Ranked variants of a minibinder against a DNA binding protein

The target is a DNA binding protein, or possibly one domain of it.

Target sequence: MMRSAVTPEQAGRLAEWVEGLPTPFTLTFKEGKVRTISQNALLHKWIGEIAKQTHSPVDQVKRECKFYQGCPILMADDPLFCAFLKHLKDLTLEEKIAAMDYVSVTSVMTTKQLSQMGDAMRAKYLPQGIQMTDPEGNR

Starting binder sequence: FSGMTIEELEKEFDKLAEEIMKLMDELREVKFEDEVKAIEVLKAINQLFKERIKAMRTLKKKRQ

Predicted structure:
Amino acid sequence: MMRSAVTPEQAGRLAEWVEGLPTPFTLTFKEGKVRTISQNALLHKWIGEIAKQTHSPVDQVKRECKFYQGCPILMADDPLFCAFLKHLKDLTLEEKIAAMDYVSVTSVMTTKQLSQMGDAMRAKYLPQGIQMTDPEGNR
Amino acid sequence: FSGMTIEELEKEFDKLAEEIMKLMDELREVKFEDEVKAIEVLKAINQLFKERIKAMRTLKKKRQ
Repeated sequence: MMRSAVTPEQAGRLAEWVEGLPTPFTLTFKEGKVRTISQNALLHKWIGEIAKQTHSPVDQVKRECKFYQGCPILMADDPLFCAFLKHLKDLTLEEKIAAMDYVSVTSVMTTKQLSQMGDAMRAKYLPQGIQMTDPEGNR
Repeated sequence: FSGMTIEELEKEFDKLAEEIMKLMDELREVKFEDEVKAIEVLKAINQLFKERIKAMRTLKKKRQ
């Protein structure tokens, strides 16, 4: 669960909300916004965590995340990229996944797009019981 | 791209699309047993998409 405050008044309301929470709980605080390079590093860390817990090669998990969680975001931005990915869909599954080694995905994403990809990855893997490092400073 | 007008960037954006479509047609003609050629064409397409994304972002900034 994530809450934020932009003004001191909002910060006061946040403090009141925290006082009402049942104990015990852990609270993380983060000032400002997450930089893109930090977000990209987190996604790659998650790929490693997924690979370990699913007993899969890291490169295979990376290819799958790029294809299933990353590419749809880039397709929404550019109809030509969508047409390109449709061409790849005529290939076998193995060929489509292998092609991800040659397609830039996370490296060309904005901060918003990286967050969207991360949300999609969490939506897929958390229900499978995969543990993923909490981006909100849970350490 | 920051020094280009919106019109110049739009022309560059369209030129990149034409080059990408030409390479996509080339990729369709490559037999899949010819892995070396297929990878070559994919790498070229990817490089052009990277330039296209840069152009698109510059256009979005200039158009507000």

All structures and binding outcomes described here come from computation rather than experiment.

Step 1 puts alanine in place of binder Arg28, which hydrogen-bonds to and rests against target His87, and isoleucine in place of Leu42, which contacts target Phe84 and Tyr102. The pair is predicted to be about neutral for binding, so the starting design remains the parent sequence. Ala28 only grazes target His87, and Ile42 meets target Leu88. Either the lost contacts matter little or the mutations offset each other.

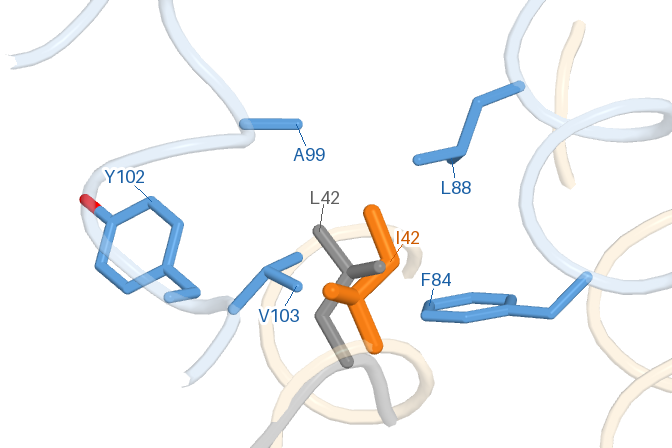
Isoleucine (orange) in place of binder Leu42 (gray), with target Phe84, Leu88 and Tyr102 (blue). The close-ups each come from a single predicted structure, whose polar contacts are dashed; only those that persist from model to model count as bonds in the text.

Step 2 combines phenylalanine in place of Leu42 with leucine in place of Arg52, both on the binder's second helix. The arginine forms a salt bridge with target Asp78 and touches target Leu80. With both mutations, the binder is predicted to underperform the parent sequence by a wide margin. No reliable bound arrangement emerges. Crowding at position 42, loss of the charge pair, or both could be responsible.

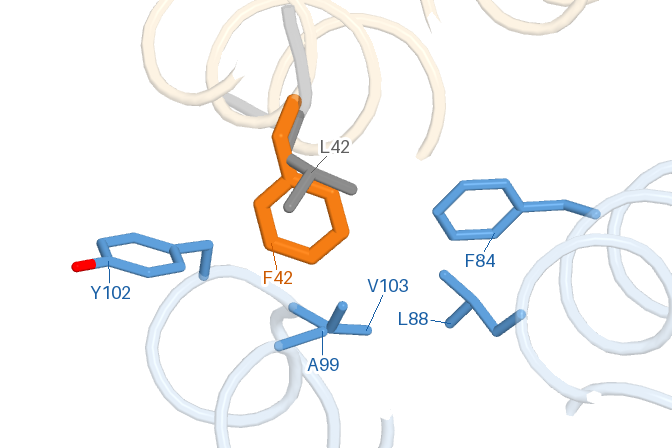
Phenylalanine in place of Leu42, overlaid on the parent pose near target Phe84, Leu88 and Tyr102.

Step 3 tests isoleucine in place of binder Arg57, which hydrogen-bonds to the backbone of target Val108. Relative to the parent sequence, predicted binding deteriorates sharply. Isoleucine's side chain cannot make that bond, but without a dependable model of the complex the cause stays open.

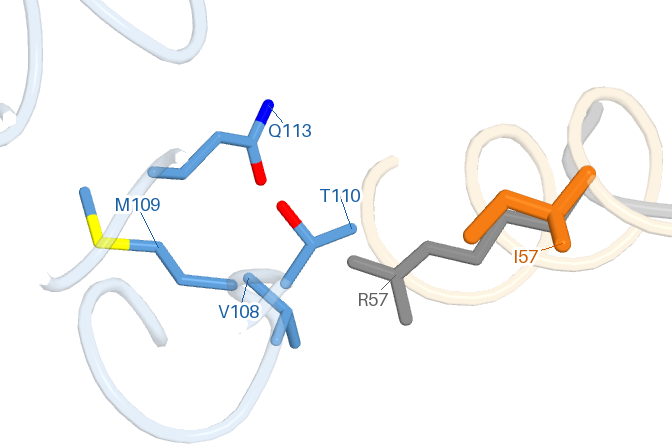
Isoleucine in place of Arg57, overlaid on the parent pose near target Val108, Met109 and Thr110.

Step 4 introduces asparagine in place of binder Ile39, which lies against target Tyr102. The mutation amounts to a large loss for predicted binding, and the binder's placement becomes uncertain. A polar amide is probably a poor substitute for a hydrocarbon surface beside the aromatic ring.

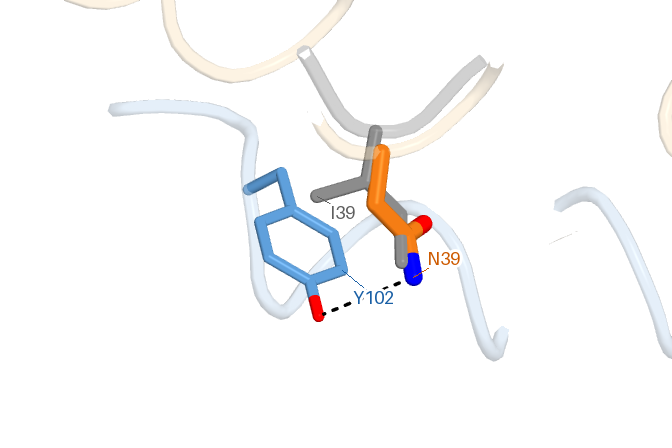
Asparagine in place of Ile39, with target Tyr102.

Step 5 puts phenylalanine in place of binder Asn46, which fits against target Tyr102, Val103 and Ser104 and hydrogen-bonds to the serine's backbone and side chain. This variant is predicted to fall far below the parent sequence and cannot be positioned with confidence. The bulky ring offers no equivalent hydrogen bonds and may cover polar target groups without satisfying them.

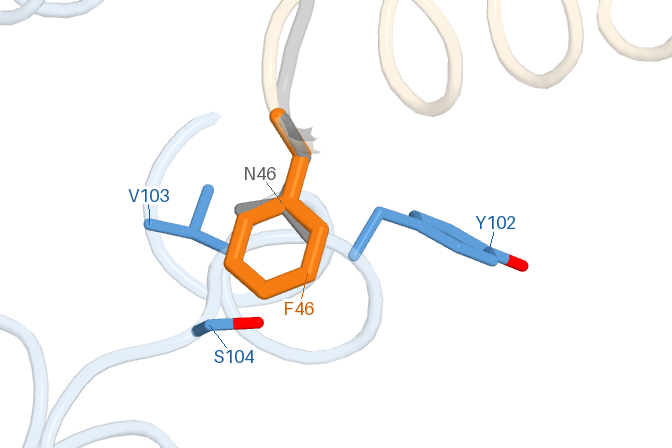
Phenylalanine in place of Asn46, overlaid on the parent pose near target Tyr102, Val103 and Ser104.

Step 6 pairs methionine in place of Asn46 with leucine in place of Lys50, changing two binder residues that touch target Ser104. Computed binding declines steeply, leaving no trustworthy structure. Methionine, like phenylalanine, lacks the amide, which fits a need for hydrogen bonding at position 46, although the lysine mutation may contribute.

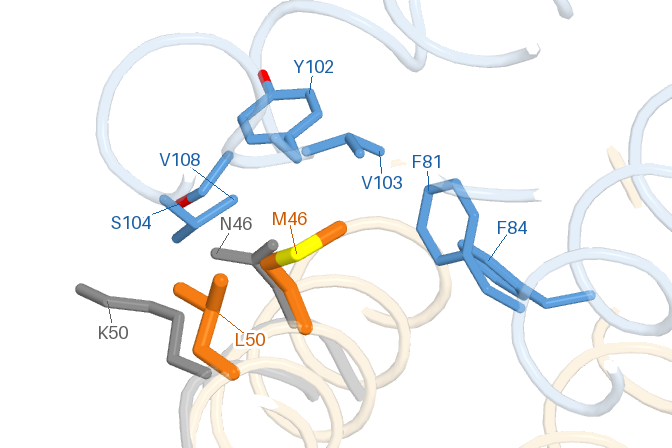
Methionine in place of Asn46 and leucine in place of Lys50, overlaid on the parent pose near target Tyr102, Val103 and Ser104.

Step 7 tests threonine in place of binder Arg52, the partner of target Asp78 and Leu80. The prediction is a heavy loss for binding, with no well-defined complex. Threonine is short and uncharged, and this result, alongside step 2, suggests that arginine's reach and charge are useful here.

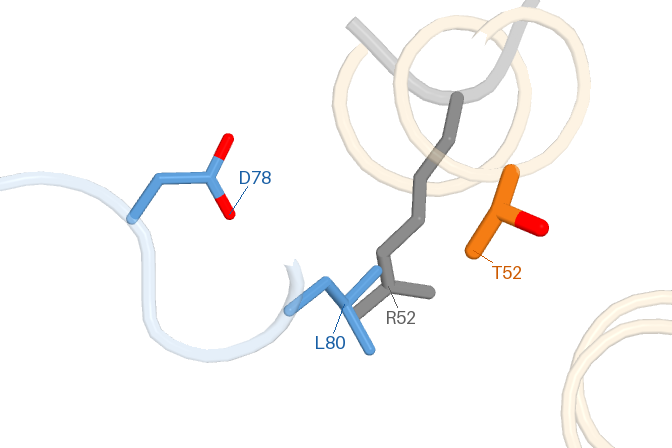
Threonine in place of Arg52, with target Asp78 and Leu80.

Step 8 introduces tyrosine in place of binder Leu42, which sits against target Phe84 and Tyr102. With tyrosine present, the binder is expected to trail the parent sequence badly. Its contacts cannot be assigned reliably, but both aromatic replacements have now appeared in poor variants while isoleucine was tolerated, suggesting limited room.

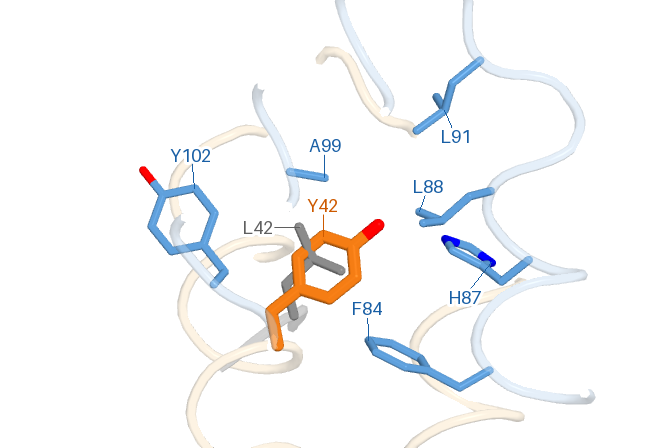
Tyrosine in place of Leu42, with target Phe84, Leu88 and Tyr102.

Step 9 puts tryptophan in place of Ala17, a residue on the binder's first helix that just brushes target Leu80. Against the parent sequence, modelled binding worsens greatly, and no convincing binding mode is found. The indole may be too large for the space around the original methyl group.

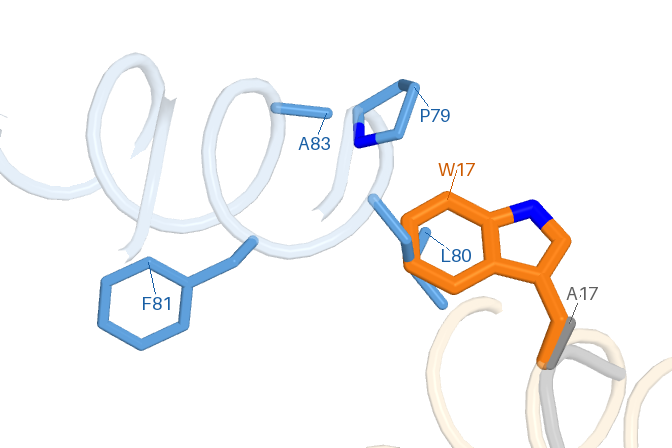
Tryptophan in place of Ala17, overlaid on the parent pose near target Pro79, Leu80 and Ala83.

Step 10 tests methionine in place of binder Phe49, whose ring nestles among target Leu80, Phe81 and Phe84. This registers as a loss for predicted binding. Met49 still reaches target Leu80 and Phe84 but misses Phe81, and binder Arg28 no longer rests against target His87. A flexible chain probably fills this hydrophobic patch less fully than a ring.

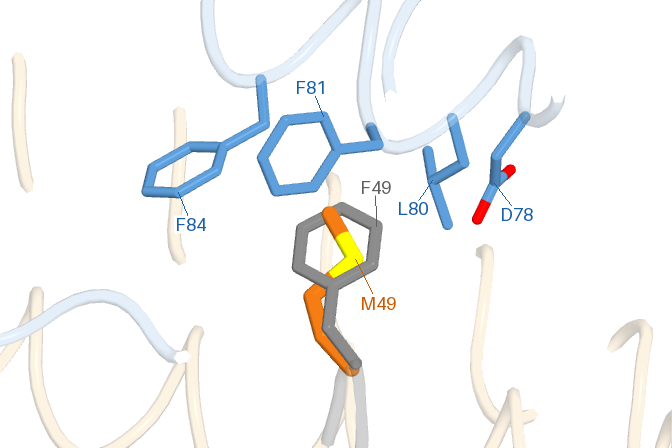
Methionine in place of Phe49, with target Leu80, Phe81 and Phe84.

Step 11 introduces alanine in place of binder Ile53, which contacts target Val108. With this mutation, the binder is predicted to outperform the parent sequence, and it becomes the new parent. Ala53 keeps the contact, so a smaller side chain may let the helix settle more comfortably. Binder Arg57 loses its hydrogen bond to the target backbone, suggesting that this bond alone does not explain step 3.

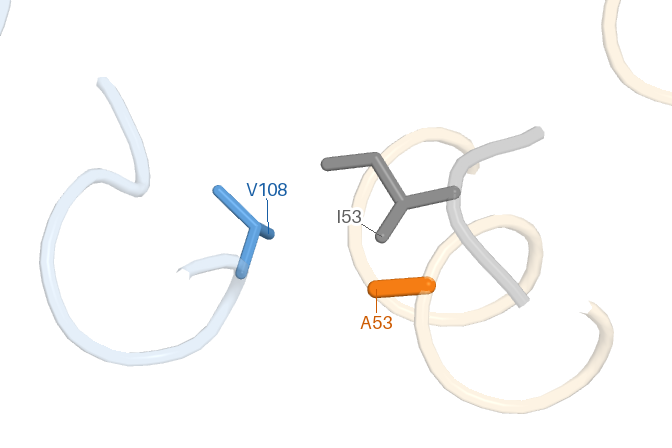
Alanine in place of Ile53, with target Val108.

Step 12 puts leucine in place of Lys31, which lies on the binder's first helix and has no persistent target contact. Relative to the parent sequence, predicted binding improves, and Leu31 is carried forward with Ala53. The leucine meets target Leu88 and Leu91, while binder Phe32 gains contact with target Asp90. Exchanging a charged side chain for a nonpolar one likely extends the hydrophobic interface.

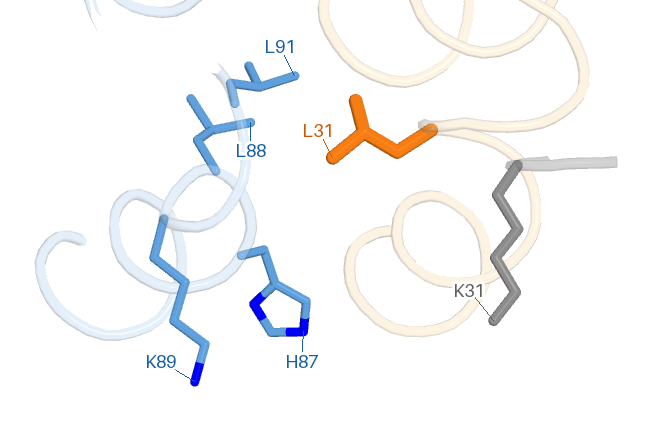
Leucine in place of Lys31, with target Leu88 and Leu91.

Step 13 tests alanine in place of binder Arg28, which in the current parent only skims target His87. The mutation makes little difference to predicted binding and is not retained. Ala28 is similarly peripheral, and binder Asn46 loses its packing against target Ser104. As in step 1, the arginine appears dispensable.

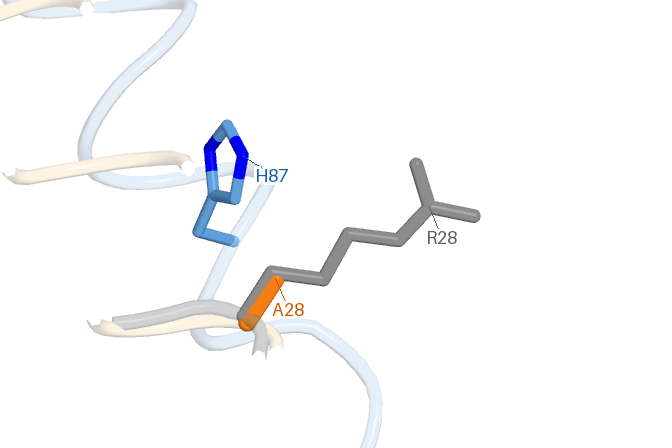
Alanine in place of Arg28, with target His87.

Step 14 combines isoleucine in place of binder Phe13, which makes no consistent target contact, with isoleucine in place of Leu42, the neighbour of target Phe84 and Tyr102. The resulting binder is predicted to surpass the parent sequence, and both mutations are kept. Ile13 likewise lacks a steady contact, Ile42 retains target Tyr102, and binder Leu27 now meets target Phe84. Subtle repacking of the helices is plausible, but neither mutation can be credited alone.

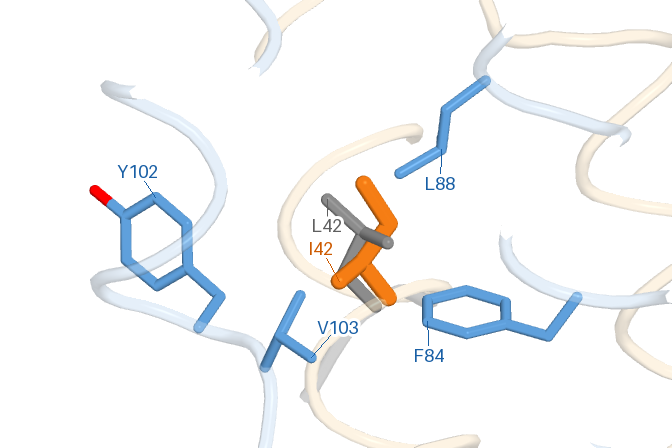
Isoleucine in place of Leu42, with target Phe84, Leu88 and Tyr102.

Step 15 puts tyrosine in place of binder Phe49, which contacts target Leu80, Phe81 and Phe84, and histidine in place of Arg52, which pairs with target Asp78 and touches Leu80. Computed binding deteriorates, and the parent sequence stands. Tyr49 hydrogen-bonds to target Asp78 and touches target Leu80, Phe81 and Val108, but leaves Phe84. His52 keeps only the leucine contact. Elsewhere, binder Met21, Leu27 and Leu31 lose contacts while Ile42 and Asn46 gain them. The new interactions may not repay the lost salt bridge and packing, though the two mutations are not separated.

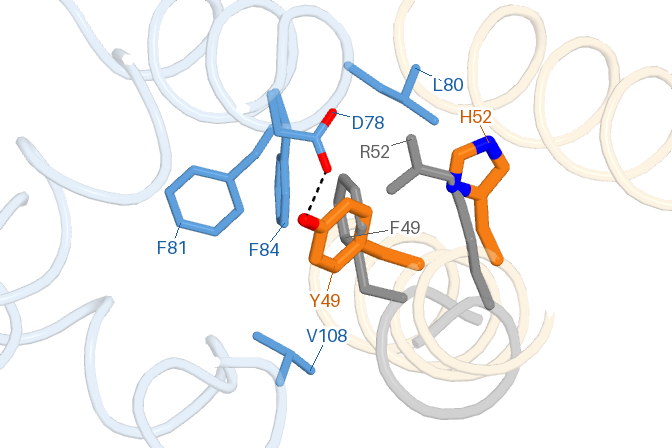
Tyrosine in place of Phe49 and histidine in place of Arg52, with target Asp78, Leu80, Phe81 and Phe84.

Step 16 introduces alanine in place of binder Phe49, again facing target Leu80, Phe81 and Phe84. The change is a predicted loss for binding and is not kept. Ala49 makes only glancing contact with target Val108, the salt bridge from binder Arg52 disappears, and Met21 and Asn46 lose some packing. Binder Ile42 and Lys50 reach target Phe84 and Ser107, respectively, but this apparently cannot compensate for the missing ring.

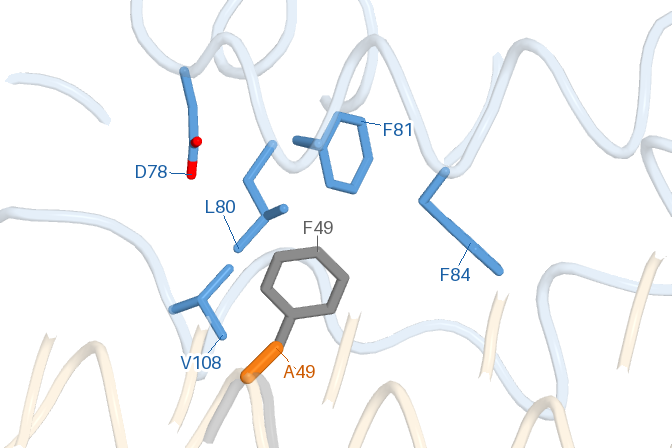
Alanine in place of Phe49, with target Leu80, Phe81, Phe84 and Val108.

The best design overall is that of step 14, carrying Ile13, Leu31, Ile42 and Ala53. It is predicted to bind far better than the starting design, and its interface is modelled with confidence.

Final binder sequence: FSGMTIEELEKEIDKLAEEIMKLMDELREVLFEDEVKAIEVIKAINQLFKERAKAMRTLKKKRQ

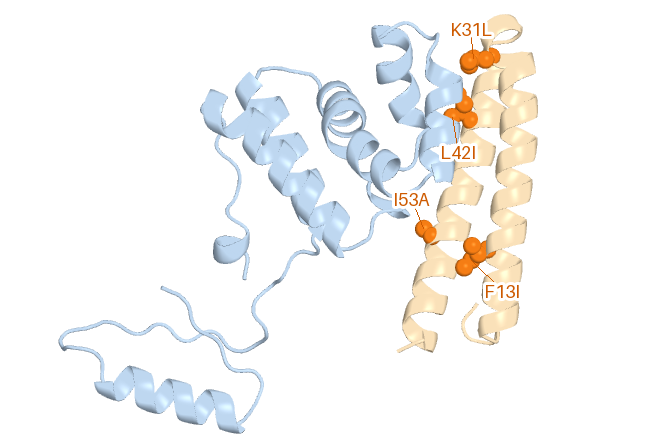
The final complex, with the target in pale blue, the binder in pale orange and side chains that differ from the start as orange spheres.

The predictions favor a binder that covers the target's hydrophobic helical face with well-fitted nonpolar side chains. Phenylalanine at binder position 49 suits target Leu80, Phe81 and Phe84, supported by binder Ile20, Met21, Met24, Leu27 and Ile45. Leucine at position 31 extends the coverage to target Leu88 and Leu91, aliphatic residues at 39 and 42 suit target Tyr102, and a small residue at 53 suits target Val108. The favored polar partners are binder Asn46, for the backbone of target Tyr102 and Ser104, and binder Arg52, for target Asp78. Binder Arg57 is preferred over isoleucine for reasons the contacts leave unclear, whereas position 28 tolerates alanine. The predictions argue against aromatic rings at 17, 42 or 46, a polar residue at 39, loss of the ring at 49, and shorter, uncharged replacements at 52.